Biochemist: The target is a cupin from Azospirillum: MSDARFGSLLEGLPAHPQPDEILTTLAALPGTRIERIVSTGQSSPDGFWYDQAWDEFVLLVAGAATLQVEGEGDRMLTPGDWALLPARTRHRVAATTASEPTVWLAVHVGEPAGEPG

The starting binder is a nanobody, numbered sequentially along its chain: QVQLQESGGGLVQPGSSLRLSCAASGFTFSGQAMHWVRQAPGKGPEWVSSINPDGSSTNYATSVKGRFSISRDNPSKTLYLQMNSLRPEDSAVYYCARKRSSGLSFLGFSKEYRGQGTQVTVSS

Predicted structure:
């Protein structure tokens, strides 16, 4: 029997803004973690930058967001837009729209094994 | 069981320095990004600073950048916050916290994700 799993990034979305982002691990494979991130207006705190030792690919599937890479201008993302963020690329999410859920697919490549968070 | 215990707070005058400590147990401390969050009376939690697992990268809220310094000692499982040039608006309960790698919110953090806090009061 196959261990195949199926789902939709667009199902189970909140009807109302949430206090936190909703994170769902879709796959945890050797060297690769794939997750859905749902934002309902959350953004990175002022001054906060991600600075990961691994590569990350993100795809915006629904909603709208502003991505900042340190030392570069803002990038407005709409559905279908993606970003490849190599290791040690300092980045943050400056805004996500509050008028509908913003749905991201994130692929982490080379993330060290360990407890999330 | 995860435990975080903050210490080092106190009542000080503006311009003073304090060093906060957070003793961690019950999880792989060296594998976790760690954070300081503060909460003033009647206000929501405010992110202050973060440090990655090996200590090589730090972040600060704009309101504290240049005055506060986060550090960690992985062998002793201890997180630190050096607070210099303290101002009355820095008065708050300070918590150390674990944060999930993909989430940015500290709302609803439980004892599992934060300690009981240490009070810092800066008044003239």
């Amino acid at each position: 029997m196959s261990d195949a799993r199926f789902g939709s990034l667009l199902e189970g979305l909140p009807a109302h803004p949430q206090p936190d982002e909703i994170l769902t691990t879709l796959a945890a494979l050797p060297g690769t973690r794939i997750e859905r991130i749902v934002s309902t207006g959350q953004s990175s705190p002022d001054g906060f930058w991600y600075d990961q030792a691994w590569d990350e690919f993100v795809l915006l599937v629904a909603g709208a967001a502003t991505l900042q890479v340190e030392g570069e201008g803002d990038r407005m993302l709409t559905p279908g837009d993606w970003a490849l963020l190599p290791a040690r690329t300092r980045h943050r999410v400056a805004a996500t729209t509050a008028s509908e859920p913003t749905v991201w697919l994130a692929v982490h490549v080379g993330e060290p094994a360990g407890e999330p968070g | 069981q995860v435990q975080l215990q903050e210490s080092g707070g106190g009542l000080v005058q503006p311009g003073s320095s304090l060093r906060l400590s957070c003793a961690a147990s019950g999880f792989t401390f060296s594998g976790q990004a760690m954070h300081w969050v503060r909460q003033a009376p009647g206000k929501g939690p405010e992110w202050v600073s973060s440090i990655n697992p090996d200590g090589s990268s730090t972040n600060y809220a704009t309101s504290v950048k240049g005055r506060f310094s986060i550090s960690r000692d992985n062998p002793s499982k201890t997180l630190y916050l050096q607070m210099n040039s303290l101002r009355p608006e820095d008065s708050a309960v300070y918590y150390c916290a674990r944060k999930r790698s993909s989430g940015l919110s500290f709302l609803g953090f439980s004892k599992e994700y934060r300690g009981q806090g240490t009070q810092v009061t800066v008044s003239s």

Where does it sit?

Structural biologist: Across several target strands and loops. Its framework Trp47 rests on target Pro45, Gly47 and Phe48, CDR2 hydrogen-bonds to target Asp51 and Arg90, and CDR3 reaches target Asp20, Glu35 and Tyr50. All the complexes are modeled, and the binding outcomes are predictions drawn from them, not measurements.

Biochemist: What does S102L do in CDR3?

Structural biologist: Predicted affinity is about the same, so the starting design stays. Serine's hydrogen bond to target Glu35 gives way to leucine packing against target Trp54, plausibly an even trade of polar for nonpolar contact.

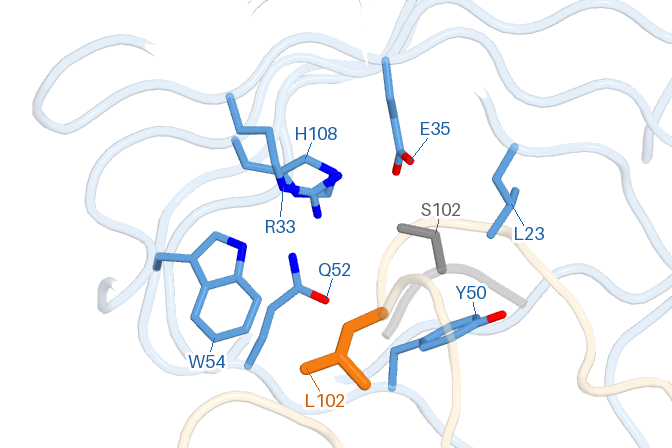
S102L near target Glu35 and Trp54, with the old side chain gray, the new one orange and target residues blue. Here and below, any dashes link polar atoms that lie close in one sampled model; the discussion ignores those that don't recur across predictions.

Biochemist: And G31Y/R100T?

Structural biologist: That variant comes out behind in the prediction and is dropped. Binder Gly31 in CDR1 only grazes target Glu115, while Arg100 in CDR3 lies against target Gly117. The mutated binder cannot be placed reliably, so contacts cannot say which mutation is responsible.

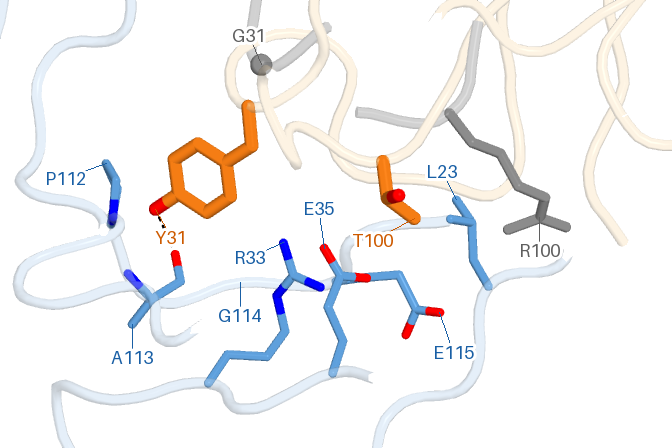
G31Y/R100T with target Leu23, Glu35 and Glu115.

Biochemist: What about A33M/L107S?

Structural biologist: It scores above the start and becomes the best design so far. In CDR1, alanine hardly reaches target Gly117, whereas the longer methionine packs against target Phe48. In CDR3, position 107 only skims the target's Asp20 loop with either residue. Added nonpolar packing may explain the gain, but neither mutation is tested alone.

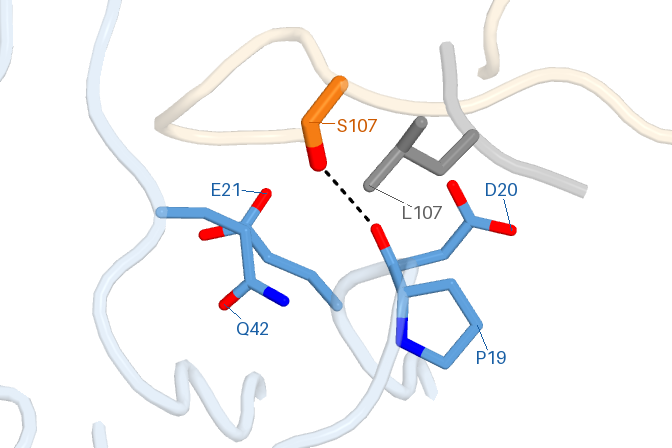
L107S near target Pro19, Asp20 and Glu21, with the old binder overlaid on the new pose.

Biochemist: How does R98K fare on that background?

Structural biologist: It scores level and is not kept. Binder Arg98 in CDR3 has already lost its initial salt bridge to target Glu115, and lysine, also positive, merely brushes that glutamate.

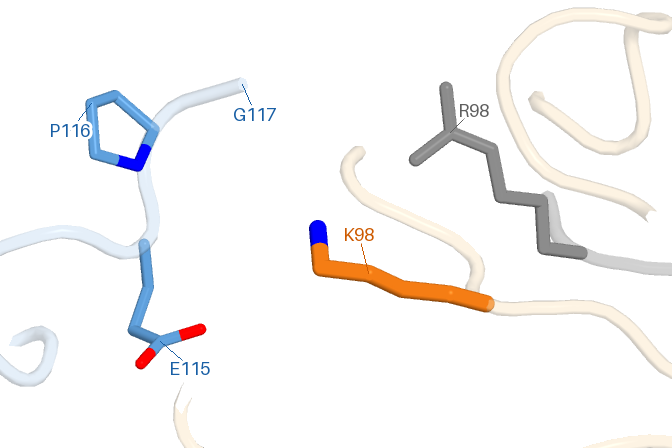
R98K beside target Glu115, Pro116 and Gly117.

Biochemist: And H35M, in CDR1?

Structural biologist: The prediction hardly moves, so histidine stays. It lightly touches target Phe48, while methionine finds no stable partner. A salt bridge appears between binder Asp54 and target Arg88, without a net benefit.

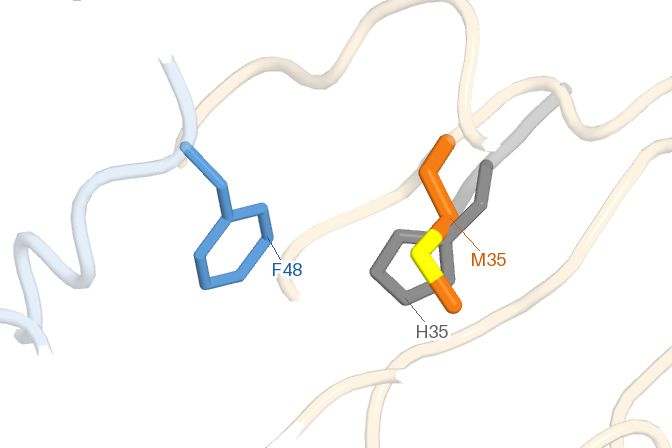
H35M beside target Phe48.

Biochemist: What happens with G31K?

Structural biologist: Predicted affinity is essentially unchanged, and glycine remains. It has no consistent contact here, whereas lysine leans on target Pro112, apparently adding little.

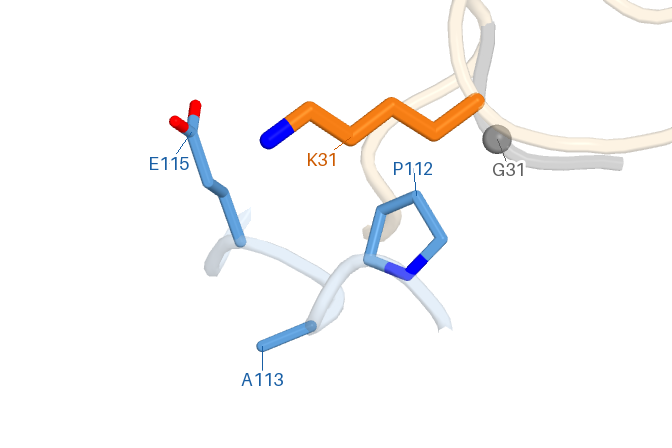
G31K near target Pro112, Ala113 and Glu115.

Biochemist: And F106V, in CDR3?

Structural biologist: It ties with the best design so far and is set aside. Phenylalanine rests on target Pro45, and the smaller valine on target Ser44 instead, suggesting the aromatic ring is dispensable.

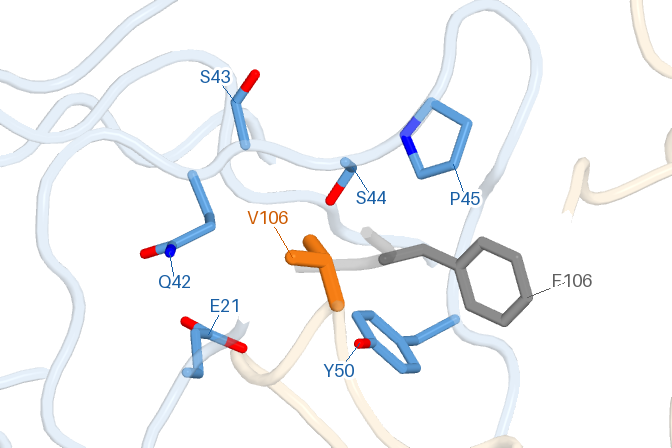
F106V near target Ser44 and Pro45.

Biochemist: What about S107F/G108L?

Structural biologist: The variant scores about the same and is not carried forward. Binder Phe107, like the serine, only grazes target Asp20. Binder residue 108 hydrogen-bonds to that aspartate through its backbone, which leucine does as well as glycine.

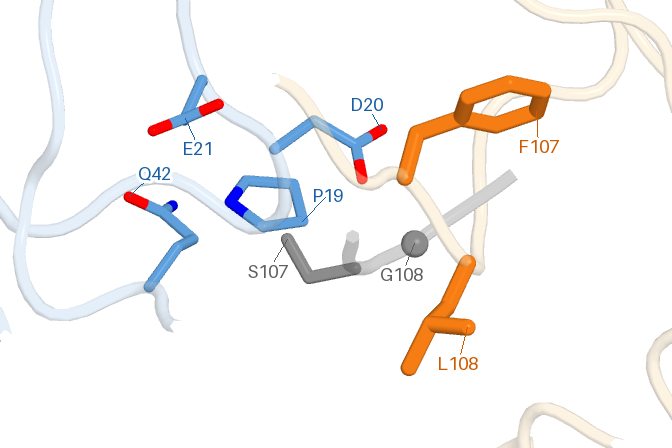
S107F/G108L beside target Pro19, Asp20 and Glu21.

Biochemist: How does S50Y/S102K do?

Structural biologist: It falls far behind in the prediction and is discarded. Beforehand, binder Ser50 in CDR2 sits against target Phe48, and binder Ser102 hydrogen-bonds to target Glu35. Larger side chains might crowd these spots, but the variant has no trustworthy placement to confirm that.

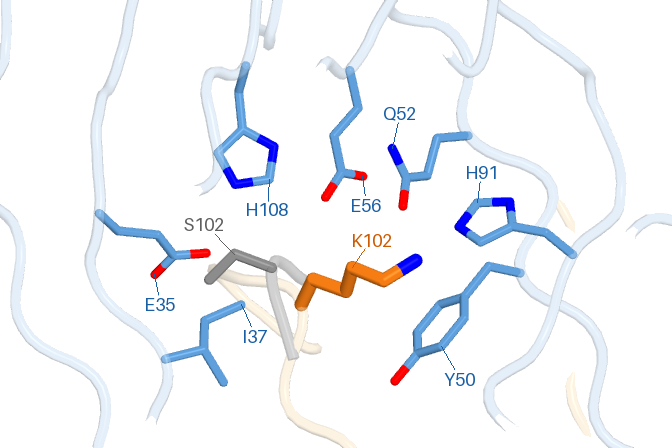
S102K among target Glu35, Tyr50, Glu56 and His108.

Biochemist: And S50M/R100L?

Structural biologist: Predicted affinity is lower, so neither is kept. Methionine preserves serine's contact with target Phe48, though binder Met33 loses its own. Binder Arg100 by now packs against target Leu23 and hydrogen-bonds to its backbone; leucine does neither. That loss may matter, although the pair does not isolate it.

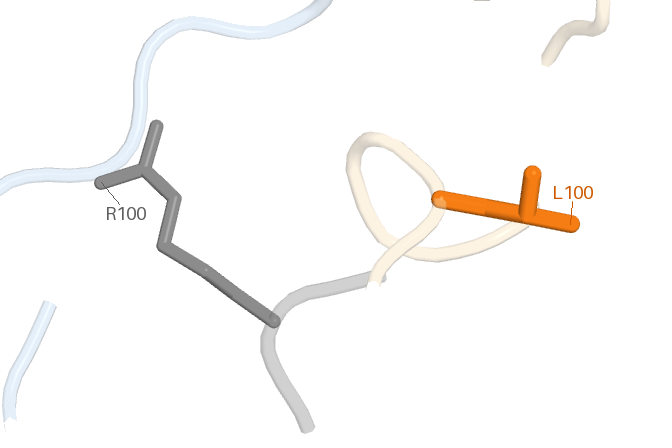
R100L with the old binder overlaid on the new pose and no target residue close enough to draw.

Biochemist: What does Q32Y do in CDR1?

Structural biologist: It comes out ahead in the prediction and becomes the best design so far. Glutamine has no lasting contact, while tyrosine packs against target Trp54 and Pro112 and hydrogen-bonds to target Glu115. A ring tipped with a hydroxyl seems to suit this nonpolar patch with acidic neighbors. Nearby, binder Thr28 gains contact with target Pro112, and binder Met33 shifts from target Phe48 to Tyr50 and Asp51.

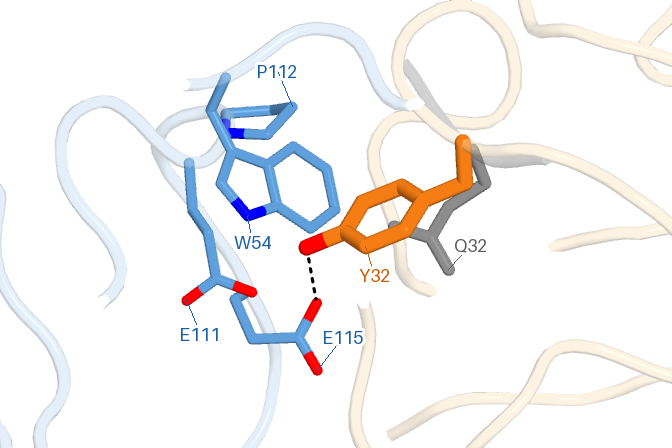
Q32Y near target Trp54, Pro112 and Glu115, with the old binder overlaid on the new pose.

Biochemist: And S101D/S102L?

Structural biologist: That scores below the best design so far, so both serines stay. Binder Ser101 hydrogen-bonds to target Glu35; aspartate loses that bond and brings a like charge near the glutamate. Binder residue 102 moves from target Trp54 to Glu56 and His91. Charge repulsion is plausible, but the earlier neutral S102L result comes from another background and does not clear leucine.

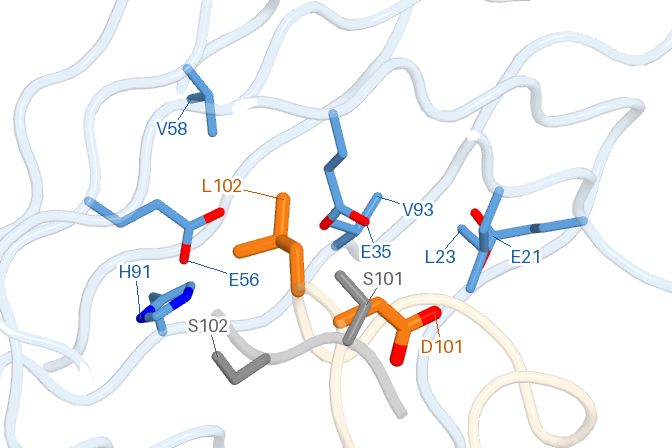
S101D/S102L near target Glu35, Glu56 and His91, with the old binder overlaid on the new pose.

Biochemist: What about G103H/G108K?

Structural biologist: Predicted affinity is far lower, and the variant is dropped. The backbone of binder Gly103 hydrogen-bonds to target Tyr50 and Gln52. Histidine keeps only the Tyr50 bond and presses against target Val93 and Trp104. Binder Lys108 meets target Asp20, where glycine now has no stable contact. Perhaps CDR3 needs glycine's small size or flexibility.

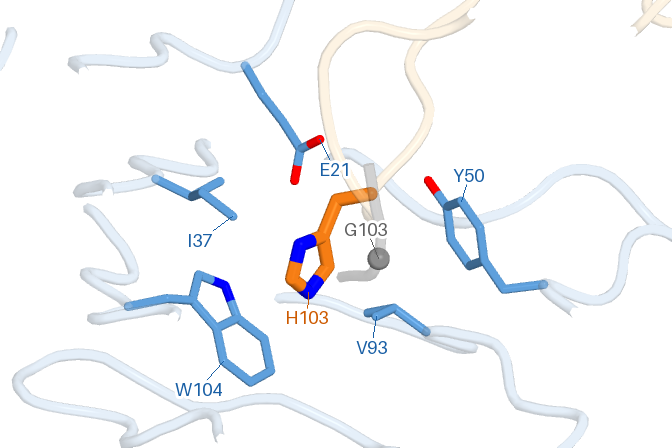
G103H near target Tyr50, Val93 and Trp104, with the old binder overlaid on the new pose.

Biochemist: And S110N/K111G, further along CDR3?

Structural biologist: It scores above the best design so far and replaces it. Binder residue 110 shifts its faint contact from target Asp20 to Glu21 and Leu23, and binder residue 111 largely withdraws from Leu23. Those contacts do not explain the gain. Binder Ser102, however, acquires hydrogen bonds to target Glu35 and His108, so the pair may help the loop settle.

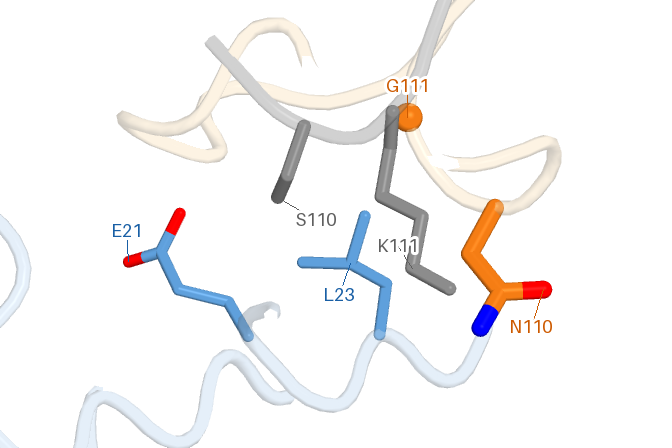
S110N/K111G beside target Glu21 and Leu23, with the old binder overlaid on the new pose.

Biochemist: How does F27R/G103E fare?

Structural biologist: It comes out far behind in the prediction and is rejected. In CDR1, arginine lies against target Glu115, which phenylalanine only brushes, but binder Thr28 loses target Pro112 and Ala113. Glutamate keeps glycine's backbone bond to target Tyr50 and adds contact with target Leu23. Both variants replacing Gly103 fare badly, suggesting limited room, though each carries another mutation.

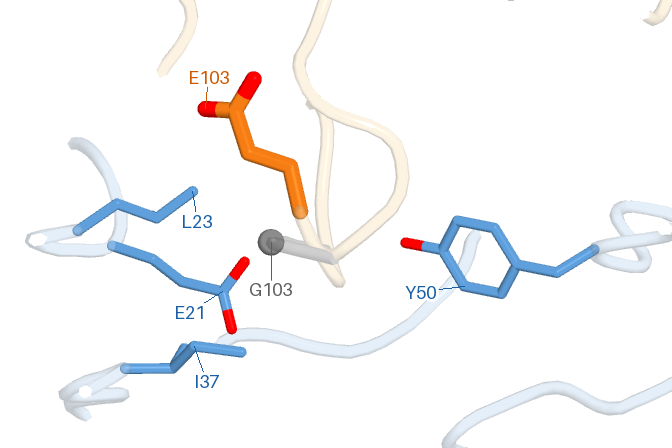
G103E among target Glu21, Leu23, Ile37 and Tyr50.

Biochemist: And T28H?

Structural biologist: Predicted affinity holds steady, so threonine stays. Histidine retains the packing against target Pro112 without the hydrogen bond to target Ala113's backbone, which therefore looks dispensable.

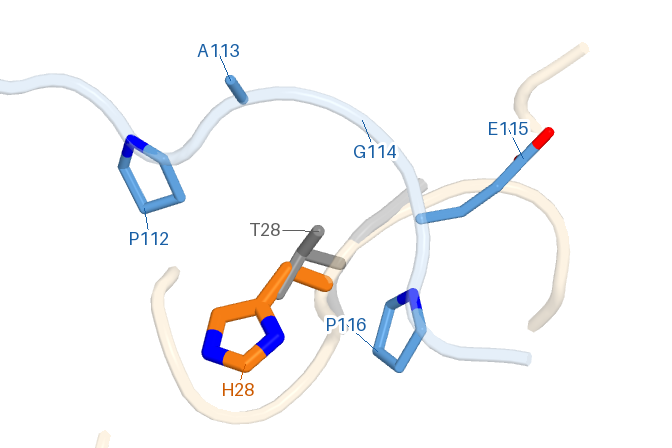
T28H beside target Pro112 and Ala113.

Biochemist: Which design is best overall?

Structural biologist: The one carrying Q32Y/A33M/L107S/S110N/K111G, which has a confidently modeled interface and scores far above the start: QVQLQESGGGLVQPGSSLRLSCAASGFTFSGYMMHWVRQAPGKGPEWVSSINPDGSSTNYATSVKGRFSISRDNPSKTLYLQMNSLRPEDSAVYYCARKRSSGLSFSGFNGEYRGQGTQVTVSS

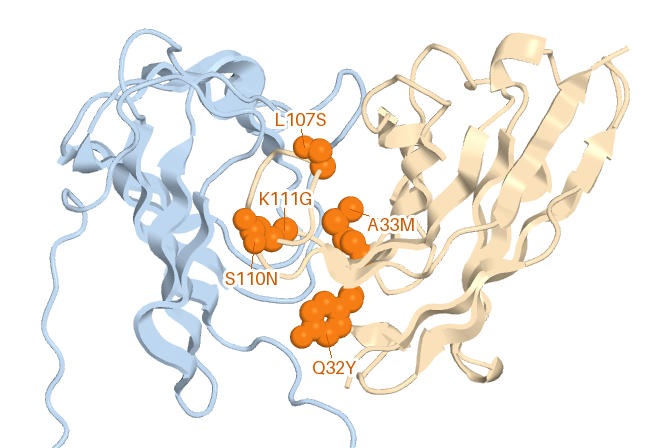
The whole final complex, with the target pale blue, the binder pale orange and side chains that differ from the start as orange spheres.

Biochemist: So what does this target want from a binder?

Structural biologist: The predictions favor tyrosine at binder position 32, the only gain traced to a single mutation. In the final model it packs against target Trp54 and Pro112 and hydrogen-bonds to target Glu111. They also favor binder Met33 with Ser107, and Asn110 with Gly111, each supported only as a pair.

Binder Met33, His35, Trp47 and Phe106 cover the target loop from Pro45 to Asp51, with valine tolerated at 106. Polar CDR2 residues meet charges: binder Asn52 bonds to target Asp51, Asp54 and Ser56 to target Arg88, and Ser57 to target Arg90. In CDR3, small, uncharged Ser101, Ser102 and Gly103 hydrogen-bond among target Glu35, Tyr50, Glu56 and His108, while binder Leu104 rests on target Val93.

The predictions argue against adding charge at binder positions 101 to 103, enlarging Ser50 or Gly103, and replacing Arg100, although all those warnings come from paired mutations. Extra contact alone is no guarantee of higher predicted affinity.